Interviewer: What is the target?

Designer: A ferredoxin from *Streptomyces*, though the sequence may be only one domain of it. Ferredoxins are small iron-sulfur proteins that carry electrons.

Interviewer: The two starting sequences are these.
Target ferredoxin: MTNGTVAAPTPAAPAALPGLTAAVREVLRLPTRDTVTDSQARGADCVWCGRGALNAETAVDLGEQHDETGTGWFPRACLKCAADRAHKGLFAHTPACEQCVDEAVLCPVGRALYRLVREGRRA
Starting binder: DPEELITKLVTKIIKKKDEDGDDFEFAVIAAILILSGMDWTDPETRELVSKVIEALKKILKKIL

Here is the predicted structure of the unmutated complex.
């Protein structure tokens, strides 16, 4: 009994955009539930501009949110709006973030915002 | 200290120059945003920072 070395599974290759963290969503400044339509709240229309027929391949899932009563809602955004919000978020976040000042490429929030901006430019 | 901050930011950019192009671009963008977002009261410091920002913007334009 001795040698029990087992190779760890290899991490999956890079895939589509990772899910947004709560910290990133805070910087994007999502609207409150009471300021959006039912169609925006269920993810049919862009949560910011209200554009319907979101492209399933490029629409940004902002994750399940809860209102003050605990009722869930499911905002999504078109890539243009997500990229525009991320650009504004970089402007606000980066100078105030110690990690970004120290080494921006290691900041999880900064990287997520930058990726949204980058994806928006690839349209 | 503006000179220390500028040196730090430029050093990080140079370190990324031959690595992932997205990391290089983000480092340049972050430096511009950091320097632009801080309040520089000294006129000589503002001029220095402005020149550095313009140089960084030129680098960014060549990437894009």
């Amino acid at each position: 009994m001795t040698n029990g070395t087992v190779a760890a599974p290899t991490p999956a290759a890079p895939a589509a955009l990772p899910g947004l963290t709560a910290a990133v969503r805070e910087v994007l400044r999502l609207p409150t539930r009471d300021t959006v339509t039912d169609s925006q709240a269920r993810g049919a229309d862009c949560v910011w501009c209200g554009r319907g027929a979101l492209n399933a391949e490029t629409a940004v899932d902002l994750g399940e949110q809860h209102d003050e009563t605990g009722t869930g809602w499911f905002p999504r955004a078109c890539l243009k709006c997500a990229a525009d919000r991320a650009h504004k978020g970089l402007f606000a976040h980066t100078p105030a973030c110690e990690q970004c000042v120290d080494e921006a490429v290691l900041c999880p929030v900064g990287r997520a915002l930058y990726r949204l901006v980058r994806e928006g430019r690839r349209a | 200290d503006p000179e220390e901050l500028i040196t730090k930011l430029v050093t990080k950019i140079i370190k990324k120059k031959d690595e992932d192009g997205d990391d290089f671009e983000f480092a340049v963008i972050a430096a511009i945003l950091i320097l632009s977002g801080m309040d520089w009261t000294d006129p000589e410091t503002r001029e220095l920072v402005s020149k550095v920002i313009e140089a960084l913007k030129k680098i960014l334009k060549k990437i894009l």
Where on the target is the site?

Designer: Mostly on helices. Target L90, F91, V101 and V105 offer greasy surface, Y114 adds an aromatic ring, and R111, R118 and R121 bring positive charge. Acidic D102 and E103 sit at one edge. The binder is a 64-residue minibinder that meets this surface mainly with its first two helices. Structures and binding effects here are all computed, not measured, and may be mistaken.

Interviewer: The first design combines E25D, F26L and A27M, all on the binder's second helix. What do the old residues do?

Designer: E25 hydrogen-bonds to target Y114 and pairs with target R121. F26 nestles among target L90, A104, V105, G110, R111 and Y114, while A27 only grazes V105. The new design scores far below the starting one, which remains the incumbent. The model settles on no reliable placement, so there are no new contacts to read. Leucine lacks phenylalanine's ring, which may matter, but three changes share the blame.

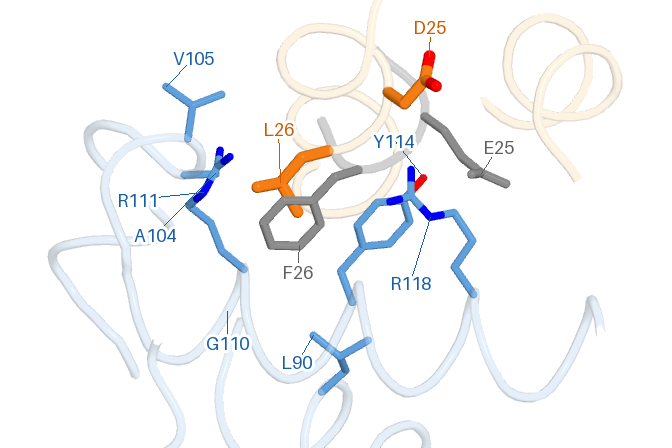
Binder F26L and E25D near target L90, V105, R111 and Y114, with the old side chains gray, the new ones orange and the target's residues blue. Here and below, any dashes link polar atoms that lie close in one sampled model; the discussion ignores those that don't recur across predictions.

Interviewer: Next, L5Q, D23E and E25Y together?

Designer: L5, on the first helix, is at the fringe of target V101. D23 lies against target V105 and pairs with R111, and E25 has the Y114 and R121 contacts already described. By the model, this design is much less likely to bind, and the incumbent stays. Again no trustworthy pose emerges. Tyrosine at 25 gives up the negative charge facing R121, a plausible cost, though the trio can't be untangled.

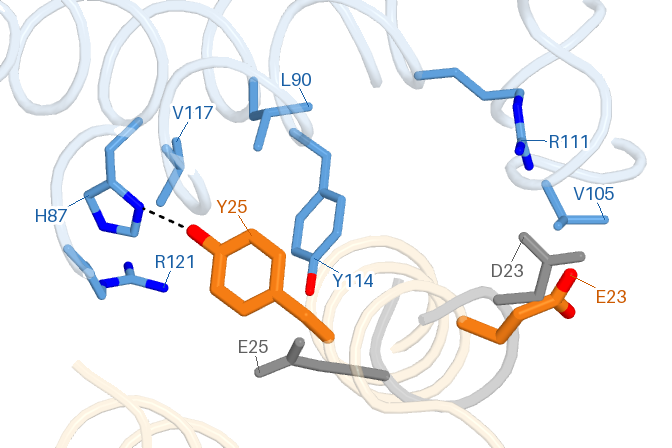
Binder E25Y and D23E near target V105, R111, Y114 and R121.

Interviewer: Then K12R, I29M and L64Q?

Designer: K12, on the first helix, pairs with target E103. I29 rests on target Y114, and L64, at the chain's end, lies against target R121. The set is predicted to be advantageous, so all three changes are carried into a new incumbent. R12 keeps its E103 pairing and adds a side-chain hydrogen bond to the backbone of target D102. M29 and Q64 keep their predecessors' contacts. Arginine's extra hydrogen-bonding capacity may help, but nothing isolates it here.

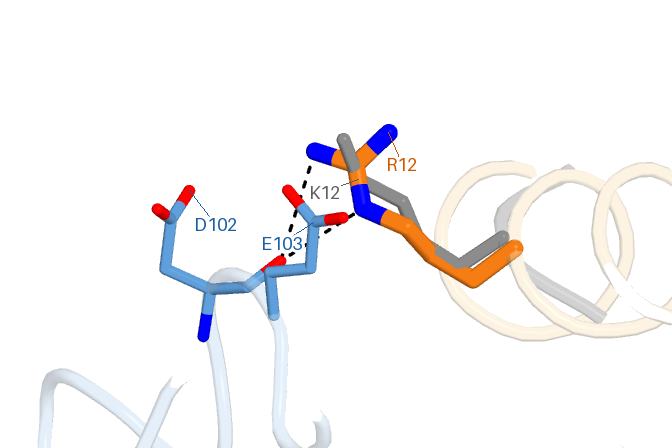
Binder K12R near target D102 and E103.

Interviewer: What about R12K, A30N and I34M, the first of which restores the original lysine?

Designer: R12 has the D102 and E103 contacts just described. A30 sits at the edge of target T94 and A104, and I34 packs against target T94 and V101. The modelled interaction gets far weaker, and the incumbent holds. No dependable pose survives. Asparagine puts a polar group beside mostly nonpolar surface, but any of the three could be responsible.

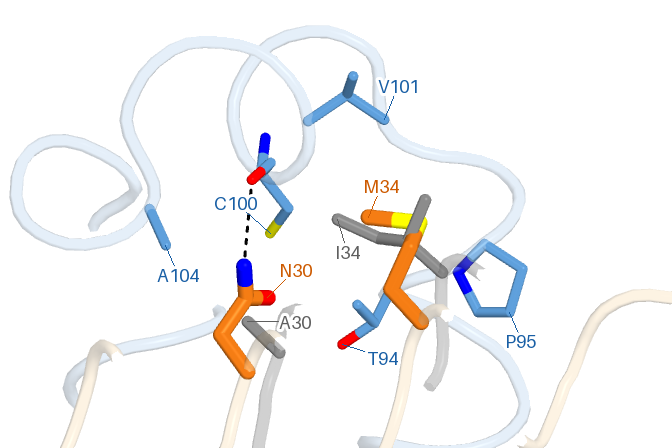
Binder I34M and A30N near target T94, P95, V101 and A104.

Interviewer: And I34M alone?

Designer: That isolates the residue against target T94 and V101. It is predicted to be severely damaging by itself, so the incumbent keeps isoleucine. The model loses its confident placement here too. Methionine is longer and more flexible than isoleucine, and may fill this spot less neatly.

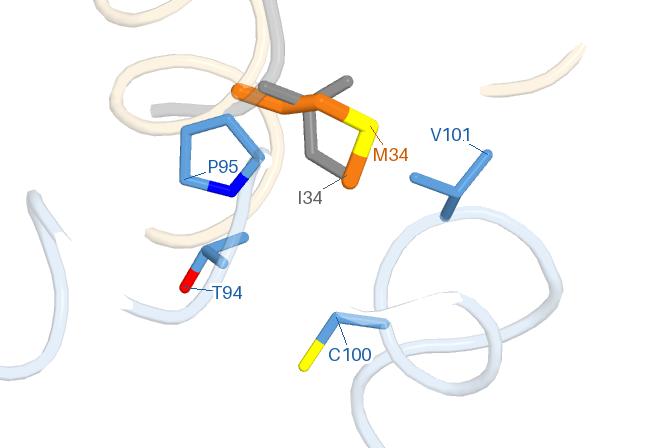
Binder I34M near target T94, P95, C100 and V101.

Interviewer: Now K16R, E25P and I34V?

Designer: K16 packs on target V105, E25 serves Y114 and R121, and I34 covers T94 and V101. The design scores below the incumbent, which stays. R16 swaps V105 for a salt bridge with target E103, P25 keeps only packing on Y114, and V34 keeps V101 but loses T94. Nearby, D22 loses its backbone hydrogen bond to Y114 and its contacts with R118, though K8 gains a salt bridge with target D102. Proline has no charge for R121 and suits the middle of a helix poorly, but the loss belongs to the whole set.

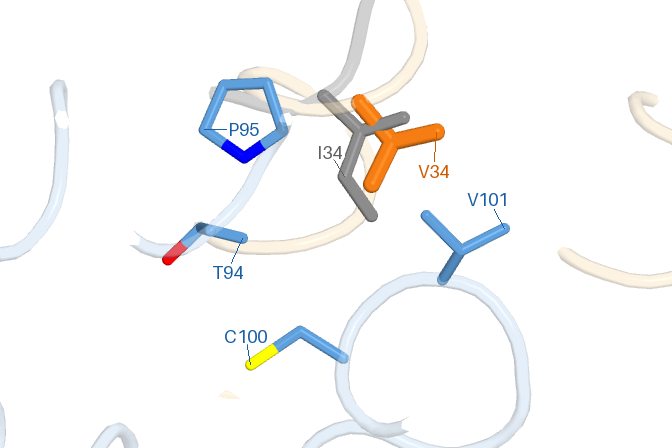
Binder I34V near target T94, P95, C100 and V101.

Interviewer: K8Y, F26M and Q64E?

Designer: K8 skirts target V101 and D102, F26 fills the space around A104, V105, G110, R111 and Y114, and Q64 lies on R121. This one falls far below the incumbent, which is unchanged. No contacts can be read with confidence. Methionine is greasy but not aromatic, which may be a poor trade at 26. Whatever E64 might offer R121 doesn't rescue the set.

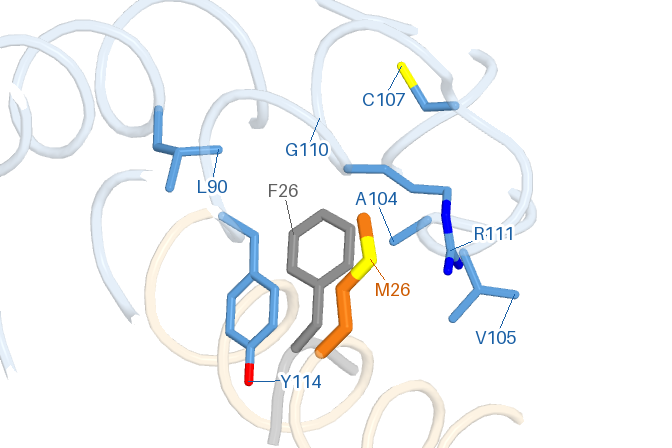
Binder F26M near target L90, A104, V105, R111 and Y114.

Interviewer: D23F, alone?

Designer: D23 touches target V105 and pairs with R111. The change is predicted to be damaging, though not among the most severe, and the incumbent stays. F23 packs on V105, R111 and Y114, so it gains surface but loses the salt bridge. D22's backbone hydrogen bond to Y114 goes, as does Q64's contact with R121. Beside an arginine, the lost charge may outweigh the added grease.

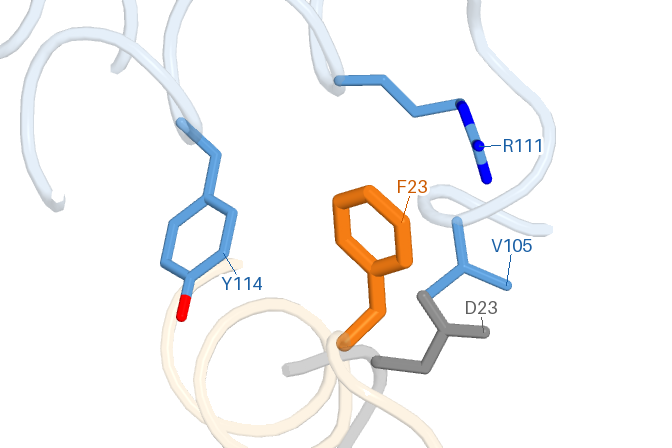
Binder D23F near target V105, R111 and Y114.

Interviewer: E25M with M38T?

Designer: E25 holds target Y114 and R121, while M38, in a loop, brushes P95 and V101. The pair is much less likely to bind, by the model, and isn't kept. M25 just grazes Y114, T38 finds no lasting partner, and both D22's backbone bond to Y114 and Q64's packing on R121 disappear. Methionine can't pair with R121, though M38T may contribute to the loss.

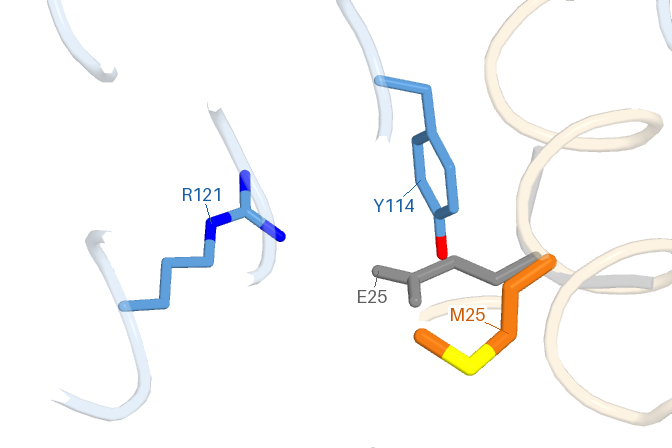
Binder E25M near target Y114 and R121.

Interviewer: D22S with M38I?

Designer: D22 forms a backbone hydrogen bond to target Y114, and its side chain pairs with R118 and R122. M38 has the same marginal contacts as before. The modelled interaction gets weaker, and the incumbent remains. S22 keeps the backbone bond but not the salt bridges, and I38 has no steady contact. Serine's missing charge is the likelier cause, without being proven.

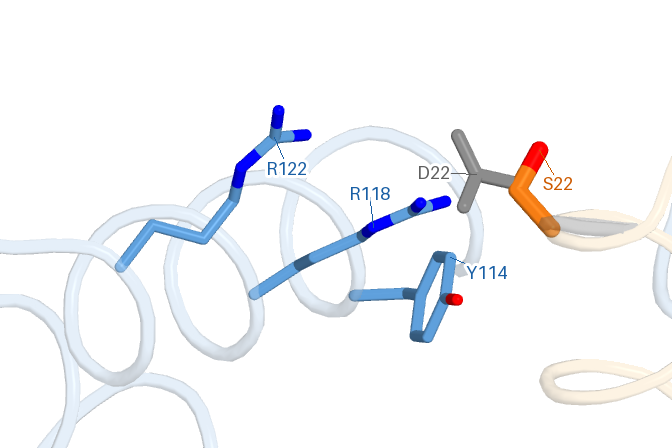
Binder D22S near target Y114, R118 and R122.

Interviewer: Q64W, by itself?

Designer: Q64 lies against target R121. Tryptophan there scores far below the incumbent and is dropped. Yet W64 still packs on R121, so the contacts don't explain the size of the fall.

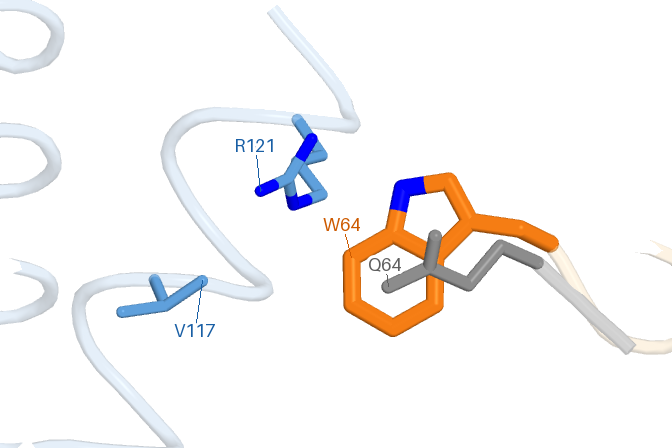
Binder Q64W near target V117 and R121.

Interviewer: A27L and G37L?

Designer: Both old residues are small and peripheral: A27 skims target V105, and G37 skims P95. Together the changes are predicted to be highly damaging, so the incumbent stands. The model offers no firm pose. Both leucines are bulkier than what they replace, and there may be little spare room, but the two aren't separated.

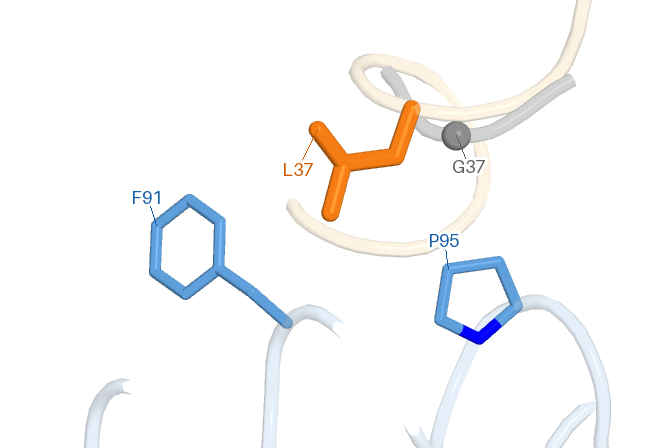
Binder G37L near target F91 and P95.

Interviewer: E25M again, this time without a partner?

Designer: The glutamate's roles are the same, bonding to target Y114 and pairing with R121. On its own the change still leaves the design far less likely to bind, by the model, and E25 stays. M25 only skims Y114, and D22's backbone bond to Y114 is lost again. So this change is enough to cause a large predicted loss, probably because it removes a charge R121 can use.

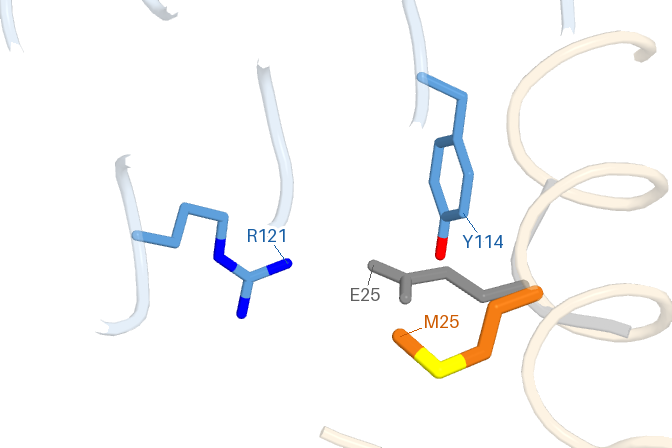
Binder E25M near target Y114 and R121.

Interviewer: K16Y?

Designer: K16 packs on target V105. With tyrosine the design scores above the incumbent and replaces it. Y16 keeps V105 and adds a hydrogen bond to target E103. K15 also gains a salt bridge with E103, and F26 regains contact with L90. Tyrosine has both a ring for the greasy neighbor and a hydroxyl for the acid, a likely reason for the gain.

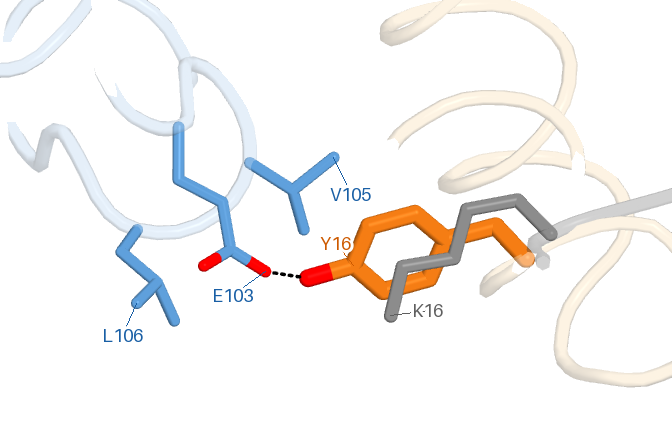
Binder K16Y near target E103, V105 and L106.

Interviewer: K15Y with F26Y?

Designer: K15 now pairs with target E103, and F26 reaches L90, A104, V105, G110, R111 and Y114. The modelled interaction becomes far weaker, leaving the incumbent in place. Y15 has no steady partner. Y26 keeps most of the old packing and hydrogen-bonds to the backbone of G110, but loses L90. A hydroxyl may sit badly in so greasy a place, and the lost K15 charge may matter too.

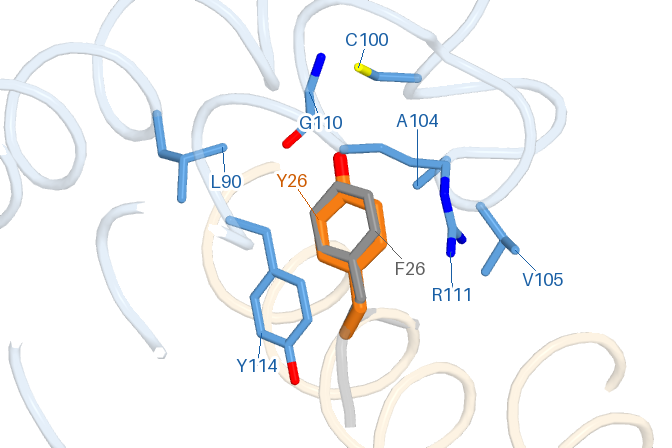
Binder F26Y near target L90, A104, V105, G110 and Y114.

Interviewer: K8H with F26E?

Designer: K8 is still marginal near target V101 and D102, and F26 is still packed as before. This design drops far below the incumbent and isn't adopted. H8 hydrogen-bonds to the backbone of V101 and D102, and E26 pairs with R111. But E26 gives up L90, A104, V105 and G110, and K15 loses E103. A charged side chain probably makes a poor stand-in for a ring on greasy surface, though K8H is present too.

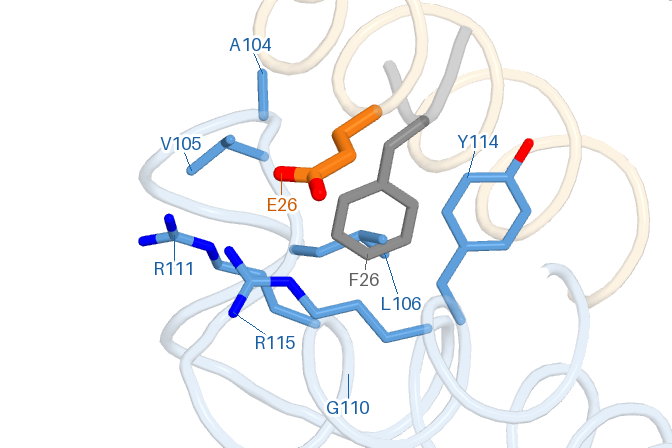
Binder F26E near target A104, V105, L106, R111 and Y114.

Interviewer: D20S, in the loop between the helices?

Designer: D20 has no steady contact with the target. The change is predicted to be tolerated, with the score about level, so the incumbent keeps D20. S20 touches nothing lasting either, which fits the flat result.

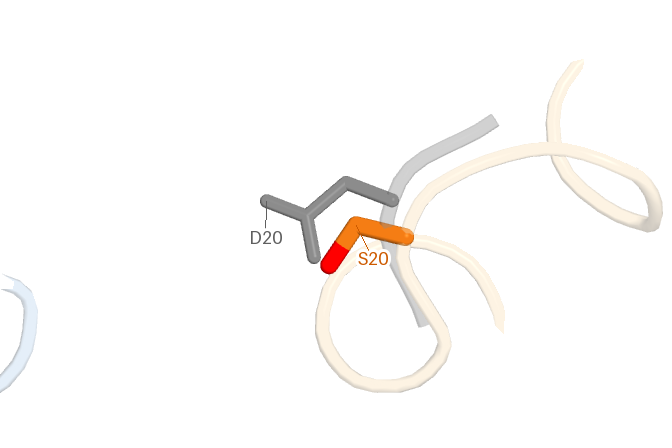
Binder D20S, with no target residue close enough to be drawn.

Interviewer: D22F and A27Y?

Designer: D22 has its backbone bond to target Y114 and its salt bridge with R118, and A27 grazes V105. The pair is predicted to be severely damaging, and the incumbent holds. That comes despite new contacts: F22 packs on R111, Y114, R115 and R118, and Y27 hydrogen-bonds to E103. D22's backbone bond and salt bridge are gone, as are K15's pairing with E103 and F26's contact with L90. Losing the acid among arginines may cost more than the added surface returns.

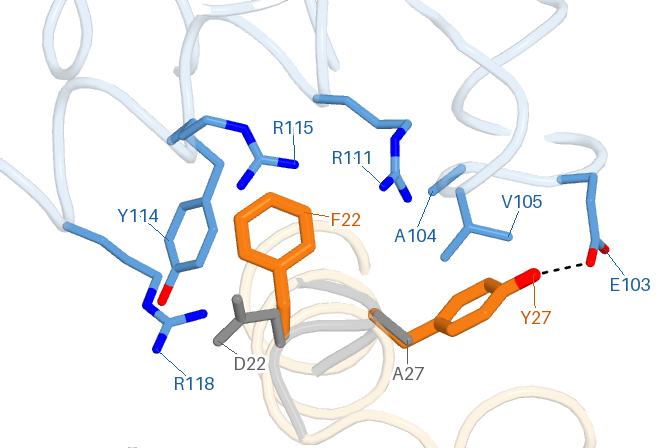
Binder D22F and A27Y near target E103, V105, Y114 and R118.

Interviewer: D1G with L33M?

Designer: D1 touches nothing steadily, while L33 packs on target L90, F91 and T94. The design scores above the incumbent and takes its place. G1 is still free of the target, and M33 keeps L90 and F91 but loses T94. The contacts don't account for the gain, and the two changes aren't separated.

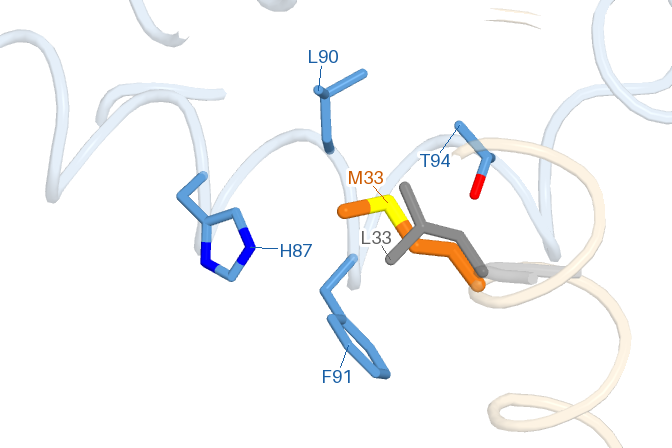
Binder L33M near target H87, L90, F91 and T94.

Interviewer: Which design ends up best overall?

Designer: That last one, predicted to be far better than the start. It carries D1G, K12R, K16Y, I29M, L33M and L64Q.
Final binder: GPEELITKLVTRIIKYKDEDGDDFEFAVMAAIMILSGMDWTDPETRELVSKVIEALKKILKKIQ

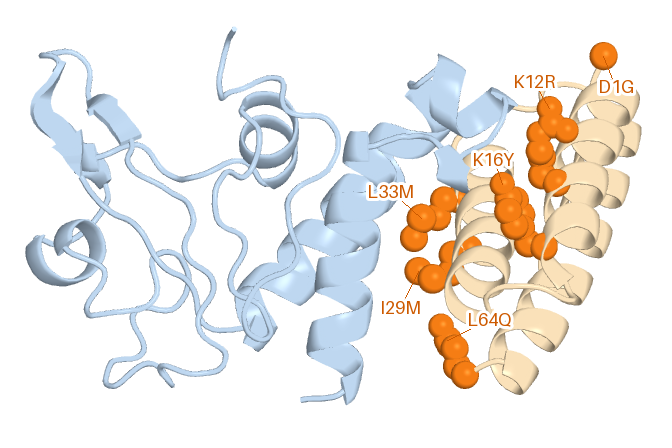
The whole final complex, with the target pale blue, the binder pale orange and the side chains that differ from the start as orange spheres.

Interviewer: What does this target want from a binder?

Designer: The predictions favor a greasy core ringed by well-placed charge. At 26 they favor phenylalanine against target L90, V105 and Y114: leucine, methionine, tyrosine and glutamate all sit in designs that fall far behind, though always with other changes. At 34 they favor isoleucine against T94 and V101. Methionine alone is badly damaging there, and valine appears only in a losing set.

Target R118 and R121 call for acids. E25 has the clearest support, since methionine alone costs a great deal. D22 looks valuable too, but its replacements were never tested alone. At 23, aspartate is preferred to phenylalanine.

Facing target E103, tyrosine at 16 is a gain on its own. Arginine at 12 looks promising, but it arrived in a group. Methionine at 33 also came with a partner, and its benefit is unexplained.

As for what to avoid, every larger residue at 27 belongs to a design that fares far worse, so small is the safer choice, if not a proven one. Tryptophan at 64 is strongly disfavored. Above all, added contact is a poor guide by itself: F23 and F22 both touch more of the target's surface, and both designs are predicted to be worse.